The target is the probable oligoribonuclease from Spirurina.

Target sequence: MSACGSASRIIWIDCEMTGLVLAKSTLVEVACIITEGNLEVVAEGPDIVIHHPDYVLDRMSAWCKSTFTKNGLLDAIRSSKISMEAAEKEILSFLNKYTKKGQCCLAGNSVSVDRLFIDKYMPSVGQHLHYRTIDVSSIKEVVKRWYPEKYKQLPAKREAHLALSDIRESIEELKWYKQNVFI

Starting minibinder sequence: GDDDDDRRERRRKRRLRKLMRRIAREEISELLEESGPINPEQAKYLKLFLADNDSVINEVVDDPEPKTDSIAIALLQKFIDKFIRRFRALG

Computed backbone of the complex, before any changes:
Amino acid sequence: MSACGSASRIIWIDCEMTGLVLAKSTLVEVACIITEGNLEVVAEGPDIVIHHPDYVLDRMSAWCKSTFTKNGLLDAIRSSKISMEAAEKEILSFLNKYTKKGQCCLAGNSVSVDRLFIDKYMPSVGQHLHYRTIDVSSIKEVVKRWYPEKYKQLPAKREAHLALSDIRESIEELKWYKQNVFI
Amino acid sequence: GDDDDDRRERRRKRRLRKLMRRIAREEISELLEESGPINPEQAKYLKLFLADNDSVINEVVDDPEPKTDSIAIALLQKFIDKFIRRFRALG
């Protein structure tokens, strides 16, 4: 039986998708990090690029293709040997090392969208998450309204790498609010 | 079948598209006000995003899977947030 600290842990997930329409779109990259409730990193998990054949990738928008070409993700998807099922198992194995099923909230920016894709494509991962979320985008909107001058001091984010970089940015944003807004 | 139901659904989708286009315009305006002058790489990236934006909105609205207007807007917001992060990284 873990102490209260284990249930206070936060599961951070960021997804890259071929688009936003669930019927037409799929996951191409999933990364995760686990933090303590105070946002100290417990473990940086896998950053898994999932293989898809060209006919799936050719359906992406021009913006999406340009983005993935520039950041190297398109080539990584083509060369990956990891299936959706294998990715799901690897992510779940990582989550099970540090969290109990159903205990820990999912966190990120606009993370309810990531949850929709996870529930569709990686249902065992979805079932491992607590039903509540910690959405940093919602906290941002509160800070913008209640502390607009502090919000202007939020450091600009400069890292534009794969999904792990986006997770680290989300964690750092929430840390900044913890340290500078909710004192 | 009943043409009134089809007409009401088309009106709902039209209003939702209009709202979603307004949201995207407001988010881009806020980004550009914050950013100030943009470099050529950012300008090219913005042009690509703007060219795709209407198509993305239509795909979300016309998706056969049932969803509320709020979920459709959340999907758009995720698309815009991804764009904003990448746009800033080019500066």

All structures and changes in binding described here are computational predictions, unconfirmed by measurement.

## Variant 1: D52H+R86K

With D52H+R86K, the modelled complex seems more loosely bound than with the starting design, which remains the incumbent. The binder's Asp52, in helix 2, hydrogen-bonds to target Ser61 and the backbone of Ala62 and Trp63; histidine merely rests against the latter pair. In helix 3, lysine fails to keep Arg86's salt bridges to target Glu16 and Asp166, despite having the same charge. Either loss could explain the result.

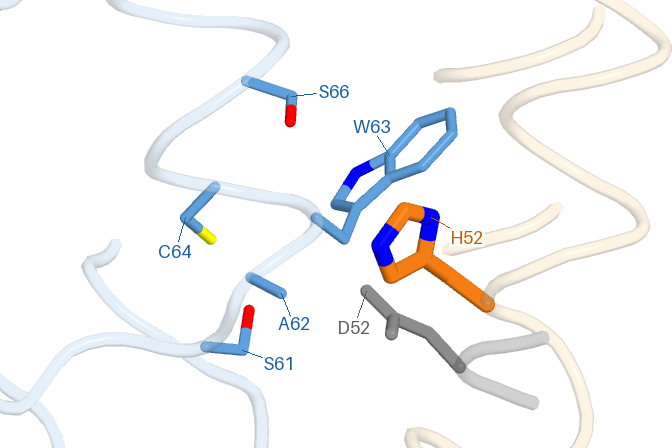
D52H, with the old side chain in gray, the new one in orange, and target residues including Ser61, Ala62 and Trp63 in blue. Throughout, dashed lines are the polar contacts of just the one model drawn; some don't hold up in repeat predictions, and the text doesn't count them.

## Variant 2: F49W+A74M

Here F49W+A74M is examined. Predicted binding is essentially unaffected, and the incumbent stays. At binder position 49 in helix 2, tryptophan lies against target Trp63, as phenylalanine does. In helix 3, Ala74 only grazes target Val113, whereas methionine reaches across Ser112, Val113 and Leu116. More contact need not make a better design, although opposing effects of the two mutations could be cancelling.

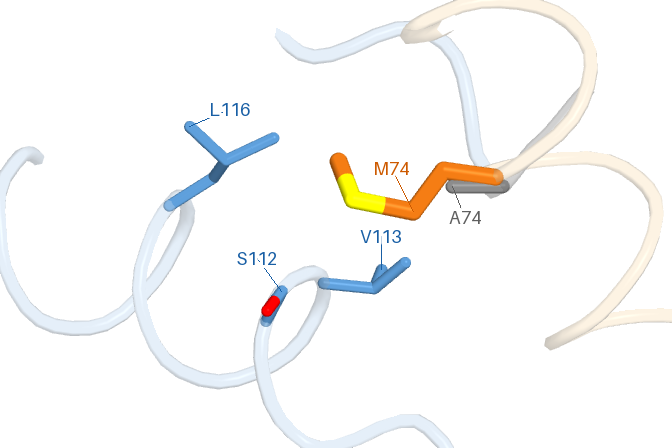
A74M beside target Ser112, Val113 and Leu116.

## Variant 3: F49M+K82I

In silico, F49M+K82I should lower affinity sharply, and the pair is discarded. The variant cannot be placed reliably on the target, so only the old contacts offer clues. Binder Phe49 lies against target Trp63, while Lys82 in helix 3 forms salt bridges to target Asp14, Glu16 and Asp166 and hydrogen-bonds to the Cys15 backbone. Isoleucine probably suits this acidic pocket poorly, but F49M may share the blame.

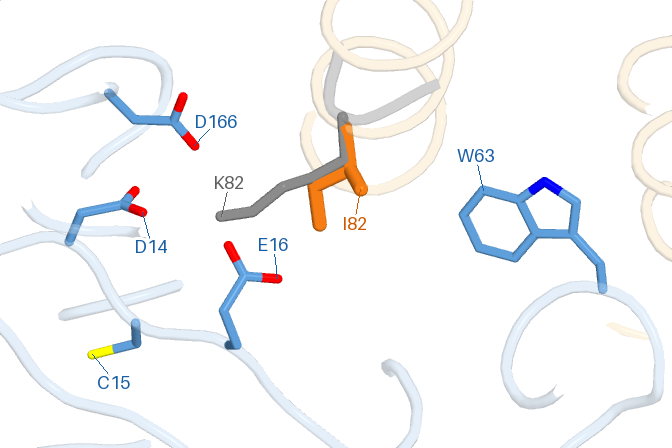
K82I with target Asp14, Cys15, Glu16, Trp63 and Asp166.

## Variant 4: F79E

The F79E variant is predicted to underperform the incumbent and is dropped. Binder Phe79, in helix 3, sits against target Leu20 and Trp63. Glutamate touches the same residues, but places a charge among nonpolar side chains, where shedding its water is probably costly. Elsewhere, binder Glu41 loses its salt bridge to target Lys70, and binder Tyr45 its hydrogen bond to Trp63.

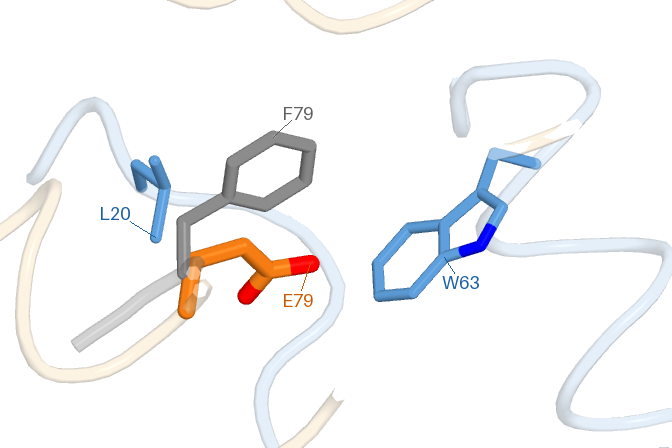
F79E beside target Leu20 and Trp63.

## Variant 5: Y45F+F79Y

With Y45F+F79Y, the modelled complex seems about as tightly bound, so the incumbent stays. Removing the hydroxyl of binder Tyr45, in helix 2, removes its hydrogen bonds to target Trp63 and Thr67, although the ring still meets Trp63. Binder Tyr79 preserves the contacts with target Leu20 and Trp63. This suggests that position 79 accepts either aromatic ring and that the Tyr45 hydroxyl is dispensable.

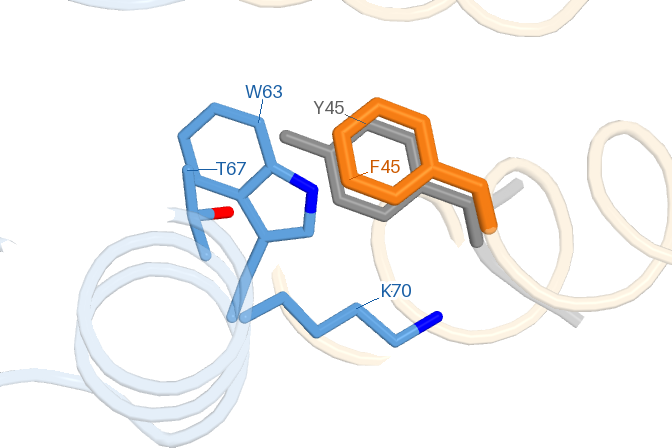
Y45F near target Trp63, Thr67 and Lys70.

## Variant 6: L48I

Here L48I is examined. Predicted binding is enhanced, and this variant becomes the incumbent. Binder Leu48, in helix 2, only brushes target Trp63 and Ser66, whereas isoleucine settles against both. Binder Arg86 also gains contact with target Thr67. Isoleucine is the same size as leucine but branches nearer the backbone, which may give it a closer fit in this setting.

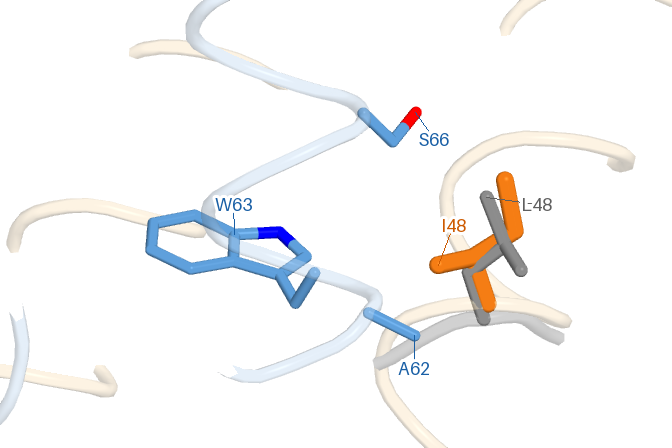
L48I beside target Ala62, Trp63 and Ser66.

## Variant 7: R85I

In silico, R85I should lower affinity greatly, so arginine stays. From helix 3, binder Arg85 forms salt bridges to target Asp166 and Glu169 and hydrogen bonds to Asn109, Ser170 and the Asp166 backbone. Isoleucine scarcely reaches target Ala160 and Asp166. This single mutation isolates the importance of position 85, most likely because a short hydrocarbon offers neither the charge nor the hydrogen-bond donors of arginine.

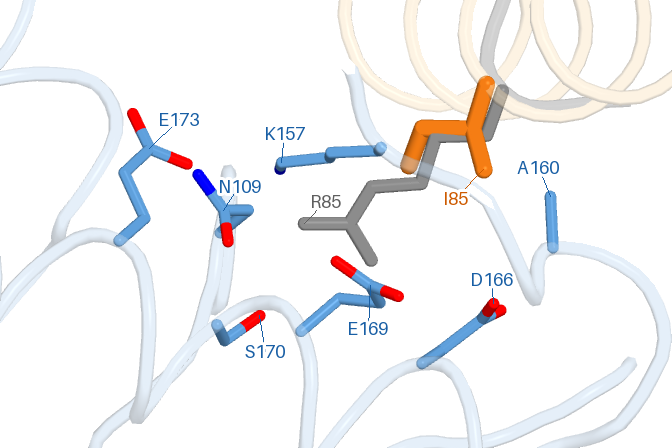
R85I among target residues including Asn109, Asp166, Glu169 and Ser170.

## Variant 8: S35E+D81E

The binder carrying S35E+D81E is predicted to outperform the incumbent, and both mutations are carried forward. Ser35, in helix 1, has no stable partner on the target, but glutamate forms a salt bridge to target Arg158. In helix 3, Glu81 keeps aspartate's hydrogen bond to target Ser110 and adds Ser137. Longer reach plausibly helps at both sites, though their contributions cannot be separated.

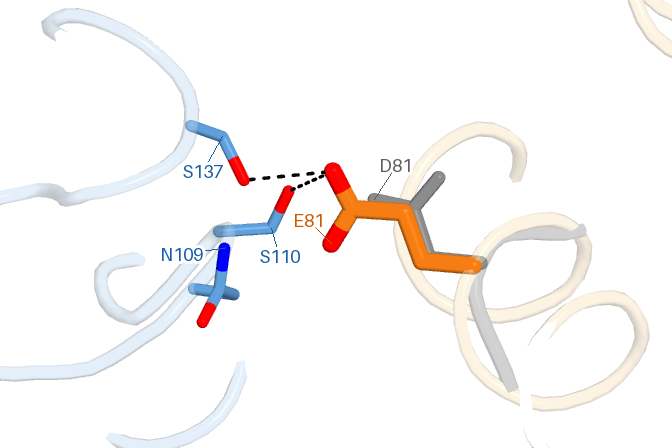
D81E near target Asn109, Ser110 and Ser137.

## Variant 9: D52Q

With D52Q, the modelled complex seems far more loosely bound, and the mutation is rejected. Like histidine earlier, glutamine touches target Ala62 and Trp63 but loses the hydrogen bonds to their backbone and to Ser61. Binder Tyr45, Ile48 and Arg86 also lose contacts. Backbone NH groups at the start of a helix often favor a short, negatively charged acceptor, which may explain the preference for aspartate.

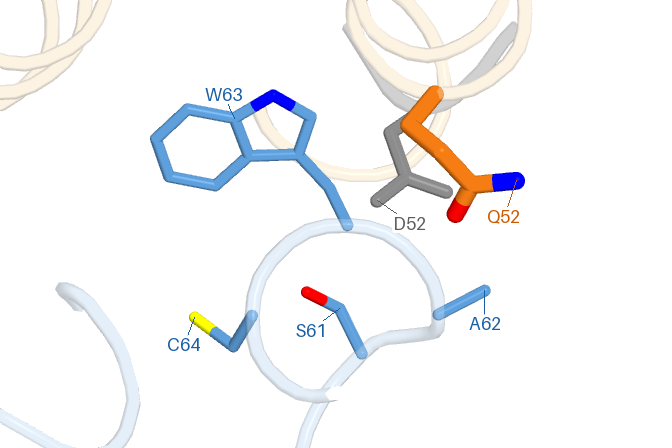
D52Q beside target Ser61, Ala62, Trp63 and Cys64.

## Variant 10: F83V+A89N

Here F83V+A89N, in helix 3, is examined. Predicted binding is greatly diminished, and neither mutation is kept. Valine still touches target Trp63, as Phe83 does, and position 89 only skims the area around target Glu159 before and after. However, binder Phe49 loses contact with Trp63, and binder Glu41 and Tyr45 lose their bonds to target Lys70 and Thr67, respectively. The smaller valine may unsettle the packing around Trp63, but an effect of Asn89 cannot be excluded.

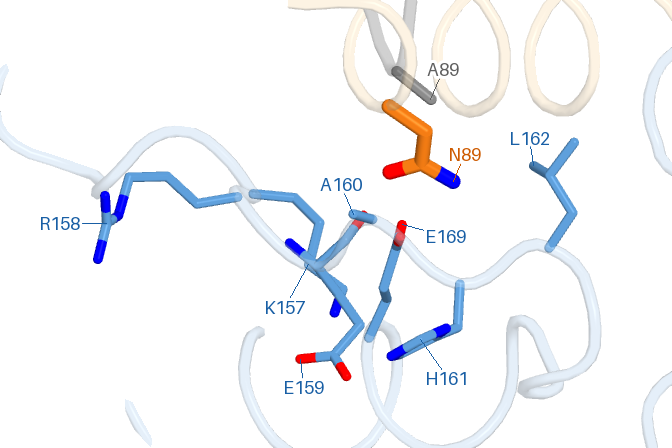
A89N near target residues including Glu159, His161 and Glu169.

## Variant 11: V60L+R86V

In silico, V60L+R86V should lower affinity, so the incumbent stands. In helix 2, Leu60 makes fuller contact with target Leu20 and Val21 than valine does. Meanwhile, binder Val86 gives up arginine's salt bridges to target Glu16 and Asp166 and hardly reaches Thr67. The lost charge pairing may outweigh the added nonpolar contact, although neither mutation is tested alone.

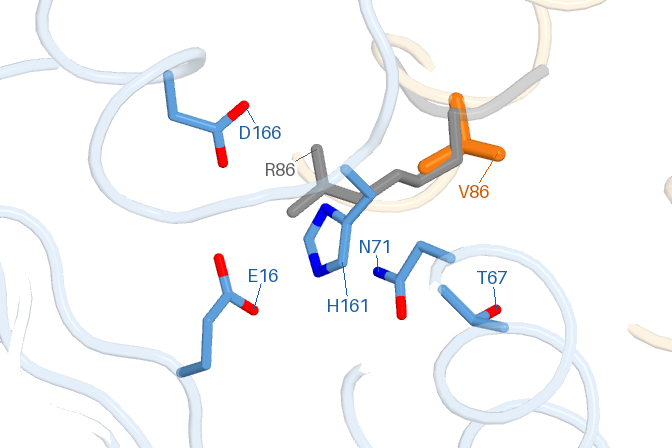
R86V with target residues including Glu16, Thr67 and Asp166.

## Variant 12: K44A+I48L

The K44A+I48L variant is predicted to perform like the incumbent, which keeps Lys44 and Ile48. Binder position 44, in helix 2, makes no lasting target contact with either side chain. Returning to leucine at 48 retains contact with target Ala62 and Trp63 but loses Ser66. The contacts do not explain why reversing an earlier gain is neutral; isoleucine's advantage may depend on context, or K44A may compensate.

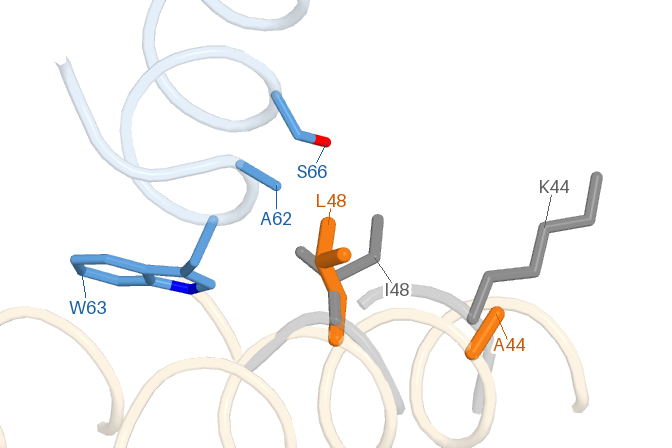
K44A+I48L with target Ala62, Trp63 and Ser66.

## Variant 13: Y45D+I71Q

With Y45D+I71Q, the modelled complex seems more tightly bound, and this variant becomes the incumbent. Binder Asp45 keeps a hydrogen bond to target Trp63 while giving up the ring's packing and the bond to Thr67. In helix 3, Gln71 rests against target Leu116, which isoleucine only grazes.

Elsewhere, Asp63 in the binder's loop gains contact with target Leu22 and hydrogen bonds to the backbone of Leu22 and Ala23. These may more than offset the losses, which include binder Glu35's salt bridge to target Arg158. Neither mutation can be credited alone.

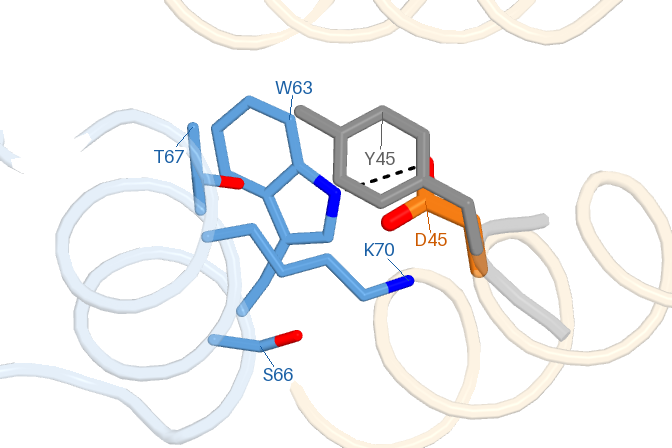
Y45D near target Trp63, Ser66, Thr67 and Lys70.

## Variant 14: E41D+E65D

Here E41D+E65D is examined. Predicted binding is sharply diminished, so both glutamates stay. Binder Glu41, in helix 2, pairs with target Lys70, while Glu65, in the loop, pairs with target Lys120 and lies against Leu22 and Ala23. Neither aspartate keeps its salt bridge, and binder Asp63 also releases Leu22 and Ala23. Charge is unchanged, so shorter reach at one or both positions is a likely cause.

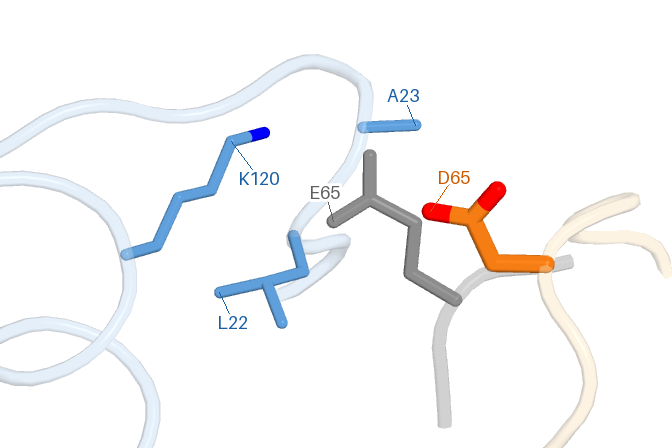
E65D near target Leu22, Ala23 and Lys120.

## Variant 15: V56S+E65L

In silico, V56S+E65L should lower affinity, and the pair is dropped. In helix 2, Ser56 gains a contact with target Leu20 that valine lacks. Binder Leu65 still touches target Ala23 but loses Leu22 and the salt bridge to Lys120. Binder Asp63, Pro64 and Gln71 lose contacts too, suggesting that the loop and its surroundings sit less securely.

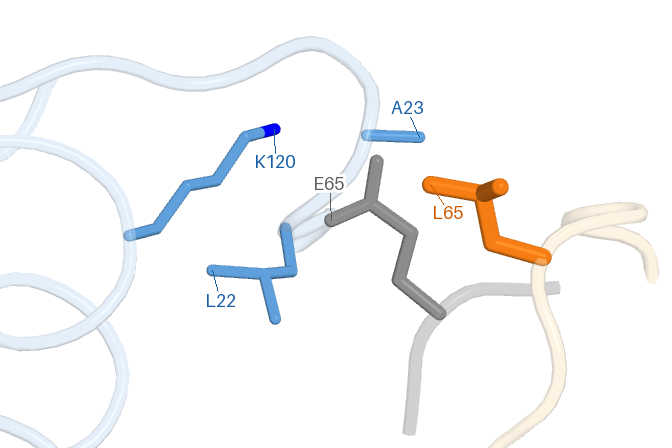
E65L beside target Leu22, Ala23 and Lys120.

## Variant 16: R8A+E65L

The binder carrying R8A+E65L is predicted to underperform the incumbent and is set aside. Position 8, in helix 1, has no stable target contact before or after. Leu65 now has none either, and binder Asp63 lets go of target Leu22 and Ala23. Salt bridges gained by binder Asp45, Lys82 and Arg86 apparently do not compensate. Two setbacks sharing E65L implicate the loss of Glu65, without isolating it.

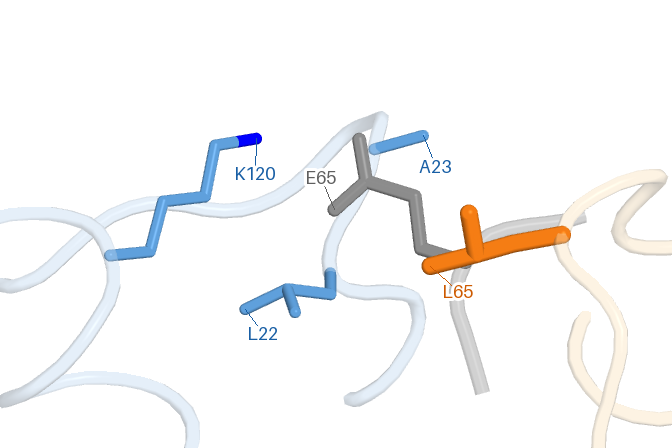
E65L with target Leu22, Ala23 and Lys120.

## The resulting design

The best design is variant 13, which carries S35E+Y45D+L48I+I71Q+D81E. It is predicted to bind far better than the starting design, and its interface is modelled with confidence.

Final sequence: GDDDDDRRERRRKRRLRKLMRRIAREEISELLEEEGPINPEQAKDLKIFLADNDSVINEVVDDPEPKTDSQAIALLQKFIEKFIRRFRALG

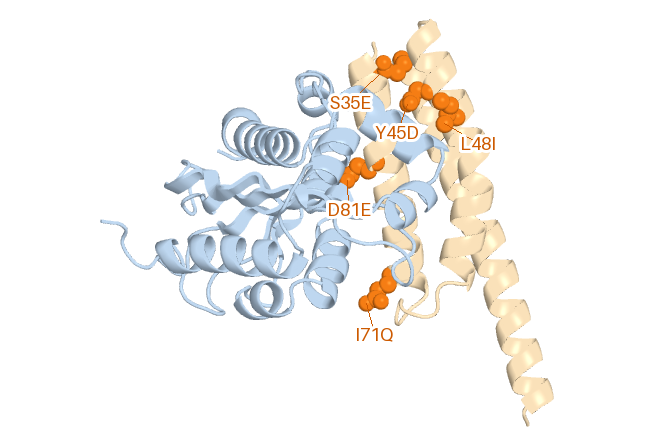
The final complex, with the target in pale blue, the binder in pale orange, and side chains that differ from the start as orange spheres.

## What the predictions favor

At the target's acidic pocket, the predictions favor long, positively charged side chains from helix 3. Binder Lys78 pairs with target Asp114, Lys82 with Glu16, and Arg85 with Asp166; the evidence is most direct for Arg85. Arginine also seems preferable at binder position 86, although in the final model it lies against target Trp63, Thr67 and Lys70 without its earlier salt bridges.

Around target Trp63, they favor nonpolar packing from binder Ile48, Phe49, Phe79 and Phe83, with tryptophan at 49 and tyrosine at 79 apparently tolerated. Beside this cluster, binder Asp52 bonds to the target backbone as neither histidine nor glutamine does.

Elsewhere, they favor glutamate at binder positions 41 and 65, long enough to reach target Lys70 and Lys120, with binder Asp63 holding the backbone of target Leu22 and Ala23. The binder's Glu35 with Glu81, and Asp45 with Gln71, are supported only as pairs.

The changes to avoid, on these predictions, are replacing Asp52, putting an acid at position 79, and trading Arg85 for a hydrophobic residue. Paired mutations also argue against hydrophobic residues at 65, 82 and 86, a smaller side chain at 83, and shorter acids at 41 and 65.